Q: What is the target, and what kind of site does it offer?

A: It is an Rrf2 family transcriptional regulator from Spirochaetota, possibly just one domain of the protein. The site is a mostly helical surface with both hydrophobic and charged side chains. All structures and effects on binding discussed here are computed, not measured.

Q: The target sequence is: MKMKLSTRTRYGLRMLIALAKKFNQGPYQISEISRLEEISEKYLGQISIILRNNGIIESTRGSQGGFYLTKDPALLNLKDIVEILEGDISLVSCSDINGECNRTSQCVTKDIWEEVNNAIKSTLSKYTLQDIVDLSNTKDGEMFYI

The starting design, a 63-residue minibinder, is: GYENFENFEFTDEDLQYGIDFLEAYENGELDEDYADMDEELREFMIKLGRKGLKKKAEREAQQ

Co-folded model of the target and the binder:
């Protein structure tokens, strides 16, 4: 993984959050997701391919085409979602750190990067998609508690 | 990720997304809808478009 999440991962997560907010309320039309999240329908369609192939969403056909989650958002772990969209969460490989590294420095540096990488995975593993929805609702409802 | 193209199962709708992308890409007509696309997704969509056109041609040849 680069030190920056790809646009597809950020947009894919926003798409999934939108779907989770309407879980079990029927298919969510792509045009509505597009307007709400300000992500083009074309790009949402492209992101949907990997999400559907990994069993996270399904699509409906017809003039009212839309998407829905196939799993309870409380069962969808954020680490798994990020790995599906971004790929393997790994800061470095031997080839990526091959610049000035020697074998001794590379072994020490590898241990440090593995520790950071494990911390990233551990942090992502703490959250489900539902936890993110709940956090989003808390921020949206802050004025509600005044 | 998108790196294992051969492991994906594509619907006709998926193939059409690929065809539409490839047409825009080859015509130099990519607009802001594609401006944020990372390179990995772009390569995937090019392959998908080529697959879609091939299947479309095969179906037309069978009719």
């Amino acid at each position: 993984m680069k030190m920056k999440l790809s646009t597809r991962t950020r947009y894919g997560l926003r798409m999934l959050i939108a779907l989770a907010k309407k879980f079990n309320q029927g298919p969510y039309q792509i045009s509505e997701i597009s307007r709400l999240e300000e992500i083009s329908e074309k790009y949402l369609g492209q992101i949907s391919i990997i999400l559907r192939n990994n069993g996270i969403i399904e699509s409906t056909r017809g003039s009212q085409g839309g998407f829905y989650l196939t799993k309870d958002p409380a069962l969808l772990n954020l680490k798994d979602i990020v790995e599906i969209l971004e790929g393997d969460i790994s800061l470095v490989s031997c080839s990526d750190i091959n610049g000035e590294c020697n074998r001794t420095s590379q072994c020490v540096t590898k241990d440090i990067w593995e520790e950071v990488n494990n911390a990233i995975k551990s942090t992502l593993s703490k959250y489900t998609l539902q936890d993110i929805v709940d956090l989003s609702n808390t921020k949206d409802g802050e004025m509600f508690y005044i | 990720g998108y790196e294992n193209f051969e492991n994906f199962e594509f619907t006709d709708e998926d193939l059409q997304y690929g065809i539409d992308f490839l047409e825009a890409y080859e015509n130099g007509e990519l607009d802001e809808d594609y401006a944020d696309m990372d390179e990995e997704l772009r390569e995937f969509m090019i392959k998908l478009g080529r697959k879609g056109l091939k299947k479309k041609a095969e179906r037309e040849a069978q009719q």

How do they meet?

A: The binder's F8, F10 and F44 gather around target I49, with I50 nearby. Its acidic residues pair with target R8, K42 and R52, and its L41 and M45 lie against target Y43 and Q46. Each step is compared with the working design, the best so far, initially this one.

Q: The opening step is D to E at position 14, in the binder's first helix. D14 rests against target I49 and forms a salt bridge with R52. Can this mutation be regarded as beneficial for engaging the target?

A: No, it is predicted to be detrimental. E14 keeps both partners and other contacts appear, but the binder loses the hydrogen bonds from G1 to target I84 and from E9 to target N53. The longer side chain may preserve the bridge only by shifting the neighbouring loop.

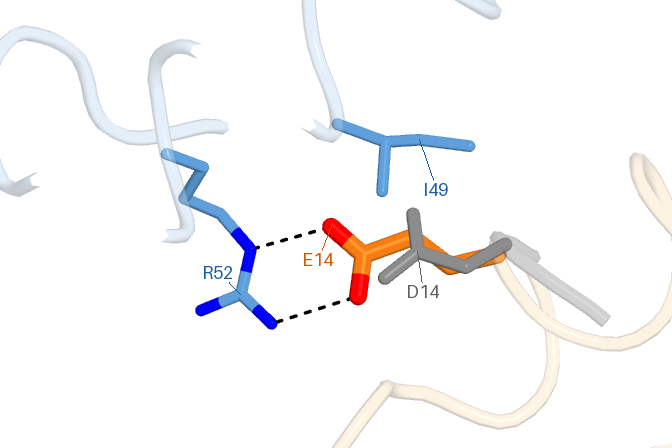
D to E at position 14 near target I49 and R52, with the old side chain gray, the new one orange and target residues blue. These views use one predicted model apiece and draw its polar contacts as dashes; the description keeps to bonds found in a majority of the models.

Q: In the same helix, Y17 lies against target G45. Would Y to F at position 17 make the binder hold the target any differently?

A: Yes, more weakly, by prediction. F17 still meets target G45 and also reaches Q46 and I49. The contacts don't explain the setback, though removing the hydroxyl may let the ring settle less favorably.

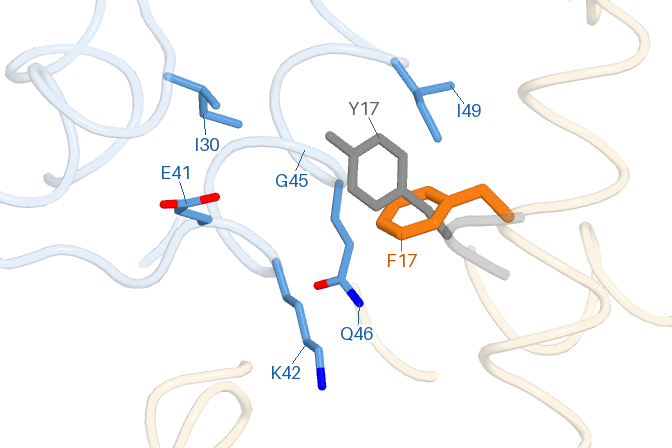
Y to F at position 17, with target K42, G45, Q46 and I49 among the residues shown.

Q: The binder's loop residue F8 nestles against target I49, I50 and N53. Assuming a variant with F to H at position 8 were built, would it beat the working design?

A: Probably not; it is expected to fall short. H8 hydrogen-bonds to target N53 but leaves both isoleucines. A smaller, polar ring is presumably a poor cover for that hydrophobic patch.

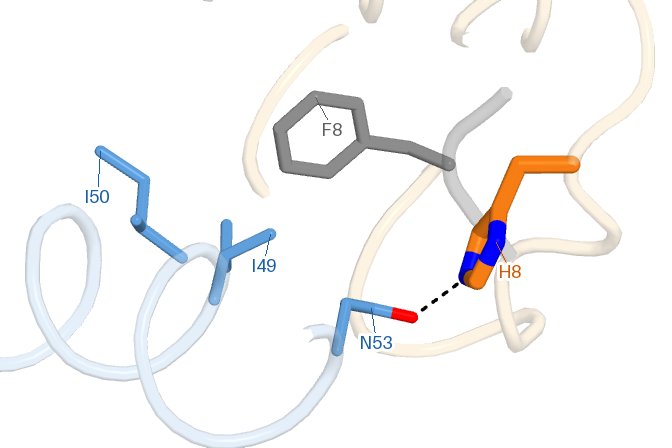
F to H at position 8, beside target I49, I50 and N53.

Q: Back at D14, with its contact to target I49 and bridge to R52, does D to L at position 14 help?

A: No, it is predicted to be severely detrimental. The variant cannot be placed reliably on the target, so no new contacts can be described. Leucine cannot pair with arginine; together with the glutamate result, this suggests that both charge and short reach matter here.

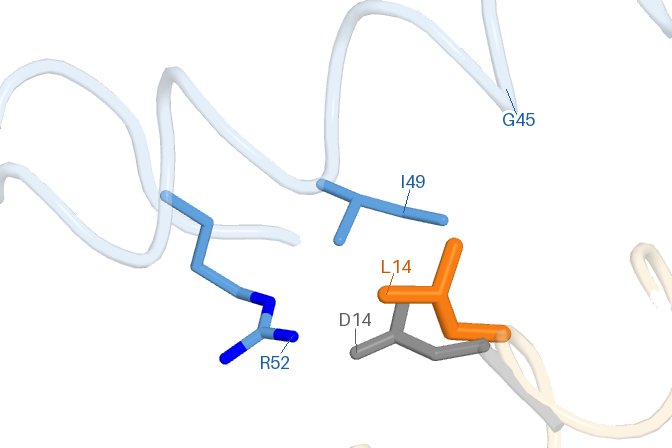
D to L at position 14, with the variant overlaid on the earlier design's pose near target G45, I49 and R52.

Q: The binder's loop residue D33 touches target S40 and forms a salt bridge with K42. Would D to Y at position 33 alter binding?

A: No, predicted binding is essentially unchanged, so D33 stays. Y33 touches target S40 but gives up K42. That bridge appears dispensable, perhaps because surrounding water weakens it.

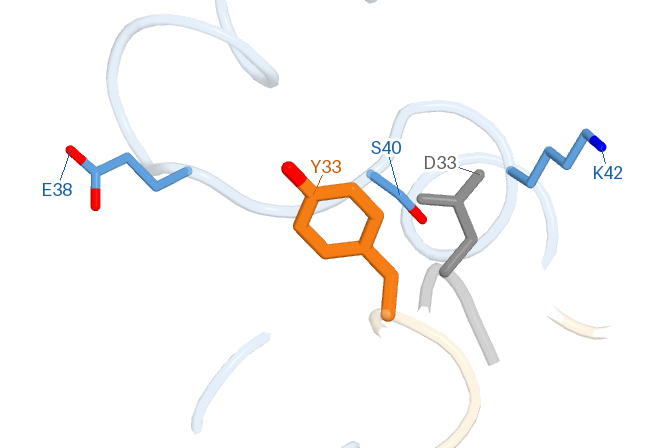
D to Y at position 33, near target E38, S40 and K42.

Q: The binder's G1 makes a backbone-to-backbone hydrogen bond with target I84. If built, would G to R at position 1 outdo the working design?

A: Probably not; it is expected to bind less well. The bond disappears, and R1 only grazes target D88 despite their opposite charges. Glycine's small size may be what lets the chain end tuck in.

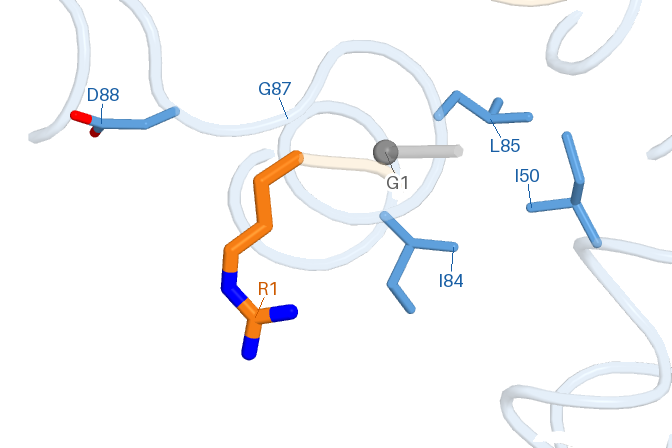
G to R at position 1, with target I84, G87 and D88 among the residues shown.

Q: In the binder's second helix, L41 leans on target Y43. Is L to S at position 41 beneficial?

A: No, it is predicted to be inconsequential, and leucine stays. S41 leaves target Y43 but hydrogen-bonds to R8 and, through a backbone bond, to Q46. The polar contacts seem to make up for the lost packing.

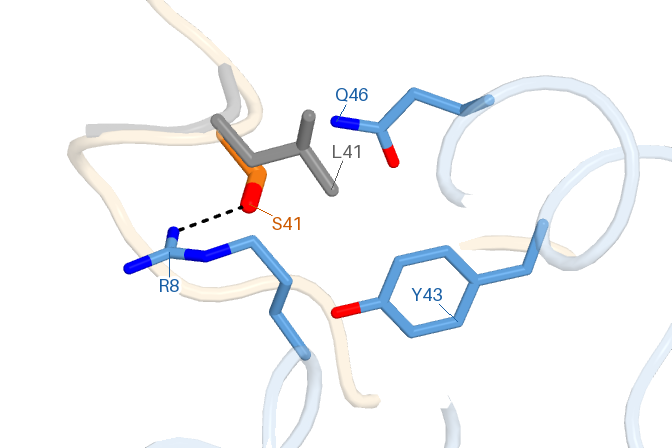
L to S at position 41, among target R8, Y43 and Q46.

Q: Next door, the binder's E40 lies along target R8 in a salt bridge. Would E to Q at position 40 change how well it binds?

A: No, the modelled binding is about the same, and E40 is retained. Q40 hydrogen-bonds to target R8, while binder D33 and Y34 gain hydrogen bonds to target S40 and Q46. A neutral partner apparently suffices here, possibly because binder D38 still supplies a charge.

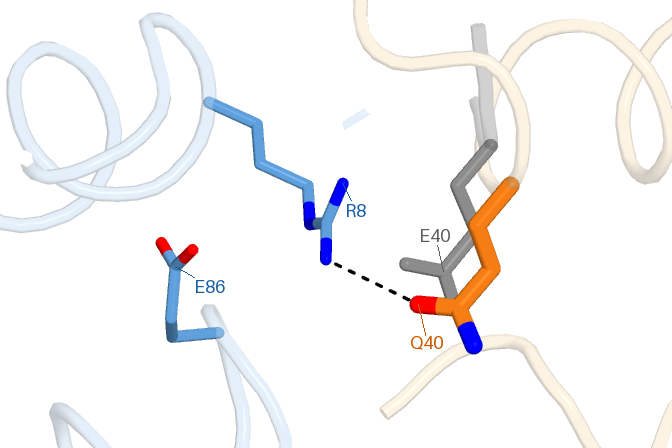
E to Q at position 40, near target R8 and E86.

Q: Further along that helix, M45 contacts target Q46. Would a variant with M to K at position 45 surpass the working design?

A: Probably not; it is predicted to do worse. K45 adds a hydrogen bond to target Q46, but binder L41 parts from target Y43 and binder D38 packs less against target R8. A positive charge may be unwelcome on a helix that faces an arginine.

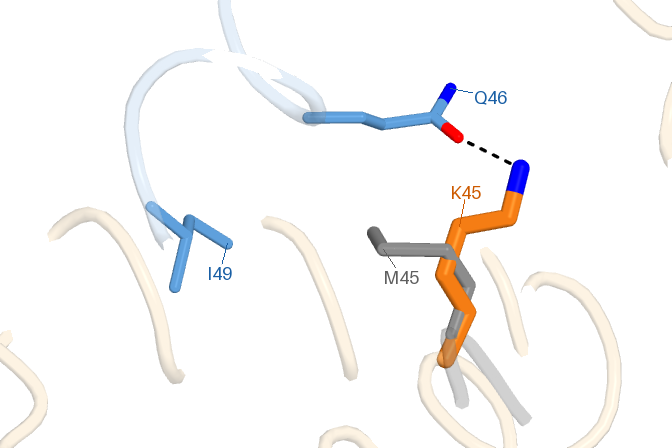
M to K at position 45, beside target Q46 and I49.

Q: The binder's loop residue T11 only brushes target R52. Can T to E at position 11 be counted as beneficial?

A: No, the prediction is that it harms binding. E11 forms no salt bridge and stays at the fringe of target R52, while binder G1 loses its bond to target I84 and binder F8 leaves target I50. The loop may shift, perhaps because threonine helps cap the helix that follows.

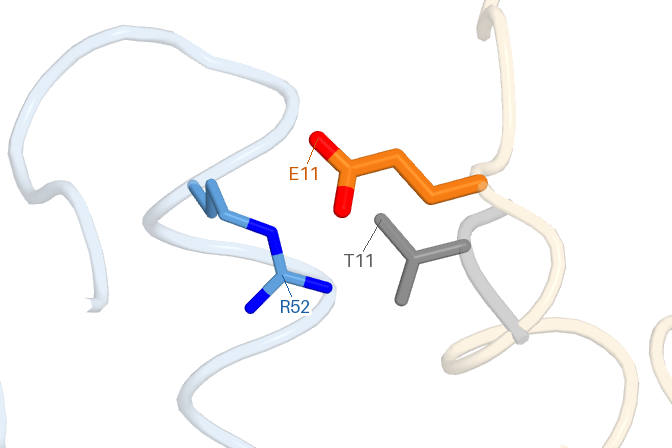
T to E at position 11, near target R52.

Q: The binder's M37, also in a loop, makes only glancing contact with target Y43 and Q46. Would M to E at position 37 make any difference?

A: No, essentially none is predicted, and methionine stays. E37 has no lasting contact with the target, while binder A35 and F21 pick up target Y43 and Q46 respectively. Methionine probably contributes little in this design.

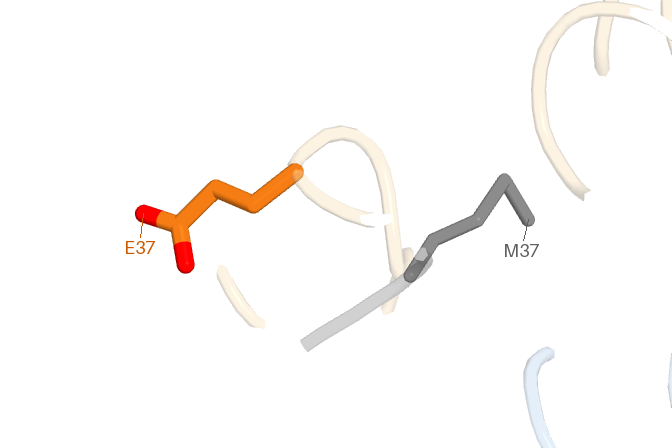
M to E at position 37, with the old binder overlaid on the new pose and no target residue close enough to show.

Q: The binder's E9 makes backbone hydrogen bonds with target R52 and N53. Supposing E to P at position 9 were built, would it beat the working design?

A: Probably not; it is expected to fall far short, and no trustworthy bound arrangement emerges. Proline lacks a backbone NH and restricts the chain's shape, either of which could undo those bonds and displace the flanking binder residues F8 and F10.

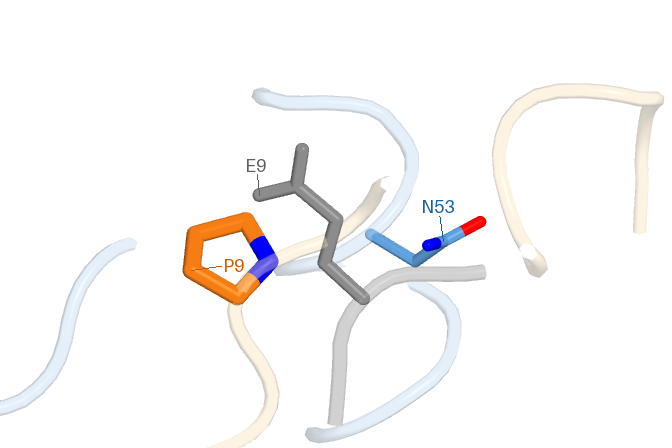
E to P at position 9, beside target N53.

Q: Returning to T11 and its faint contact with target R52, is T to W at position 11 beneficial?

A: No, it is predicted to be detrimental. W11 spreads over target R52, S59 and R61, so the contacts don't account for the result. Since both replacements do worse, threonine may matter mainly for the binder's own shape.

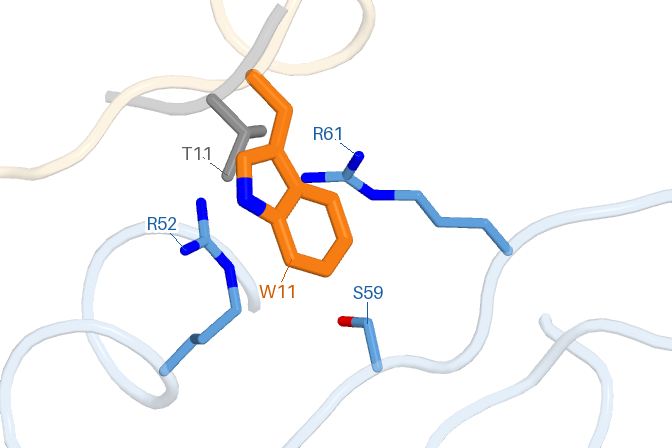
T to W at position 11, against target R52, S59 and R61.

Q: L41 still leans on target Y43. Would L to D at position 41 leave the binder binding any differently?

A: Yes, more strongly, by prediction, and this becomes the working design. D41 keeps touching target Y43, forms a salt bridge with R8 and hydrogen-bonds to Y43 and Q46. Binder Y2 and F44 also gain contact with target Q46. A short carboxylate seems to suit this cluster of hydrogen-bond donors, adding a charge pairing that serine cannot.

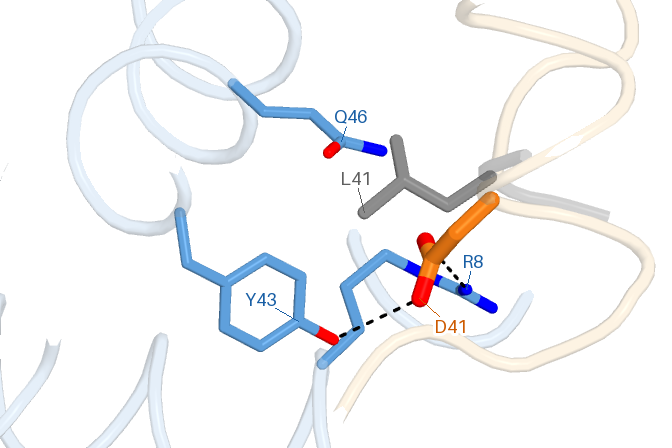
L to D at position 41, among target R8, Y43 and Q46.

Q: With D41 in place, the binder's M37 rests on target Y43. If M to F at position 37 were added, would that beat the working design?

A: Most likely, yes: predicted binding improves, and the mutation is carried forward. F37 lies against target K42, Y43 and Q46, and binder F8 regains target I50, a contact lost in the previous step. Binder D33 gives up its bridge to target K42. The broad ring probably covers this surface better than methionine or glutamate does.

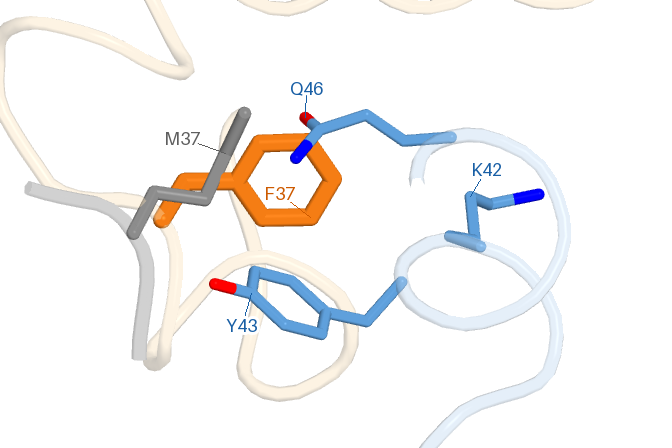
M to F at position 37, against target K42, Y43 and Q46.

Q: The binder's D41 now bridges to target R8 and both touches and hydrogen-bonds to Y43 and Q46. Can D to S at position 41 be regarded as beneficial?

A: No, it is predicted to be detrimental, so aspartate stays. S41 hydrogen-bonds to the same target residues but cannot form the salt bridge. Serine matching leucine earlier yet trailing aspartate here suggests that the charge provides the advantage.

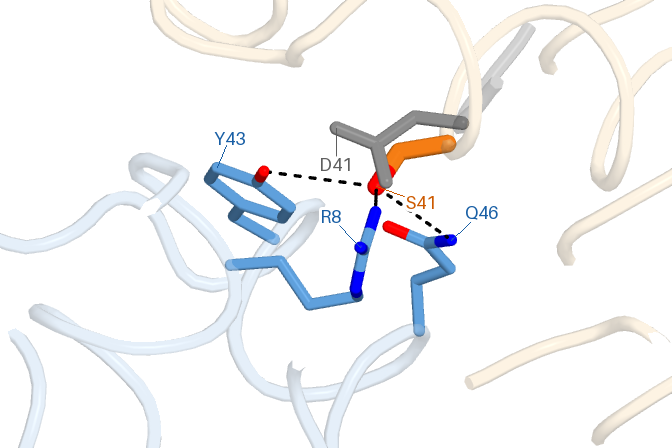
D to S at position 41, among target R8, Y43 and Q46.

Q: Which design is best overall?

A: The one combining L to D at position 41 with M to F at position 37. It is predicted to bind far better than the start, with a confidently modelled interface. Its sequence is: GYENFENFEFTDEDLQYGIDFLEAYENGELDEDYADFDEEDREFMIKLGRKGLKKKAEREAQQ

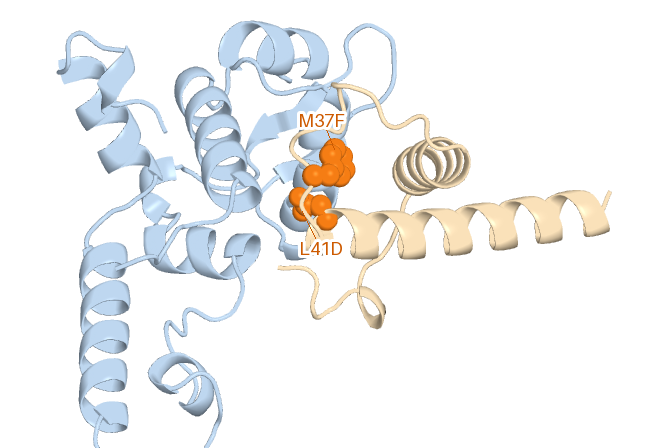
The whole final complex, with the target pale blue, the binder pale orange and the side chains that differ from the start as orange spheres.

Q: What does this target want from a binder?

A: The predictions favor a short acid at binder position 41, facing target R8, Y43 and Q46, and an aromatic ring at 37, covering target K42, Y43 and Q46. They also favor phenylalanine at 8 over target I49 and I50, and aspartate at 14 paired with target R52. Binder G1, T11, Y17 and M45 are best kept, while the charges at 33 and 40 each look optional.

They disfavor proline at 9, a longer or hydrophobic residue at 14, a polar ring at 8 and lysine at 45. Extra contacts alone do not promise better predicted binding; the gains come where a side chain suits the target's local chemistry and the rest of the interface largely holds.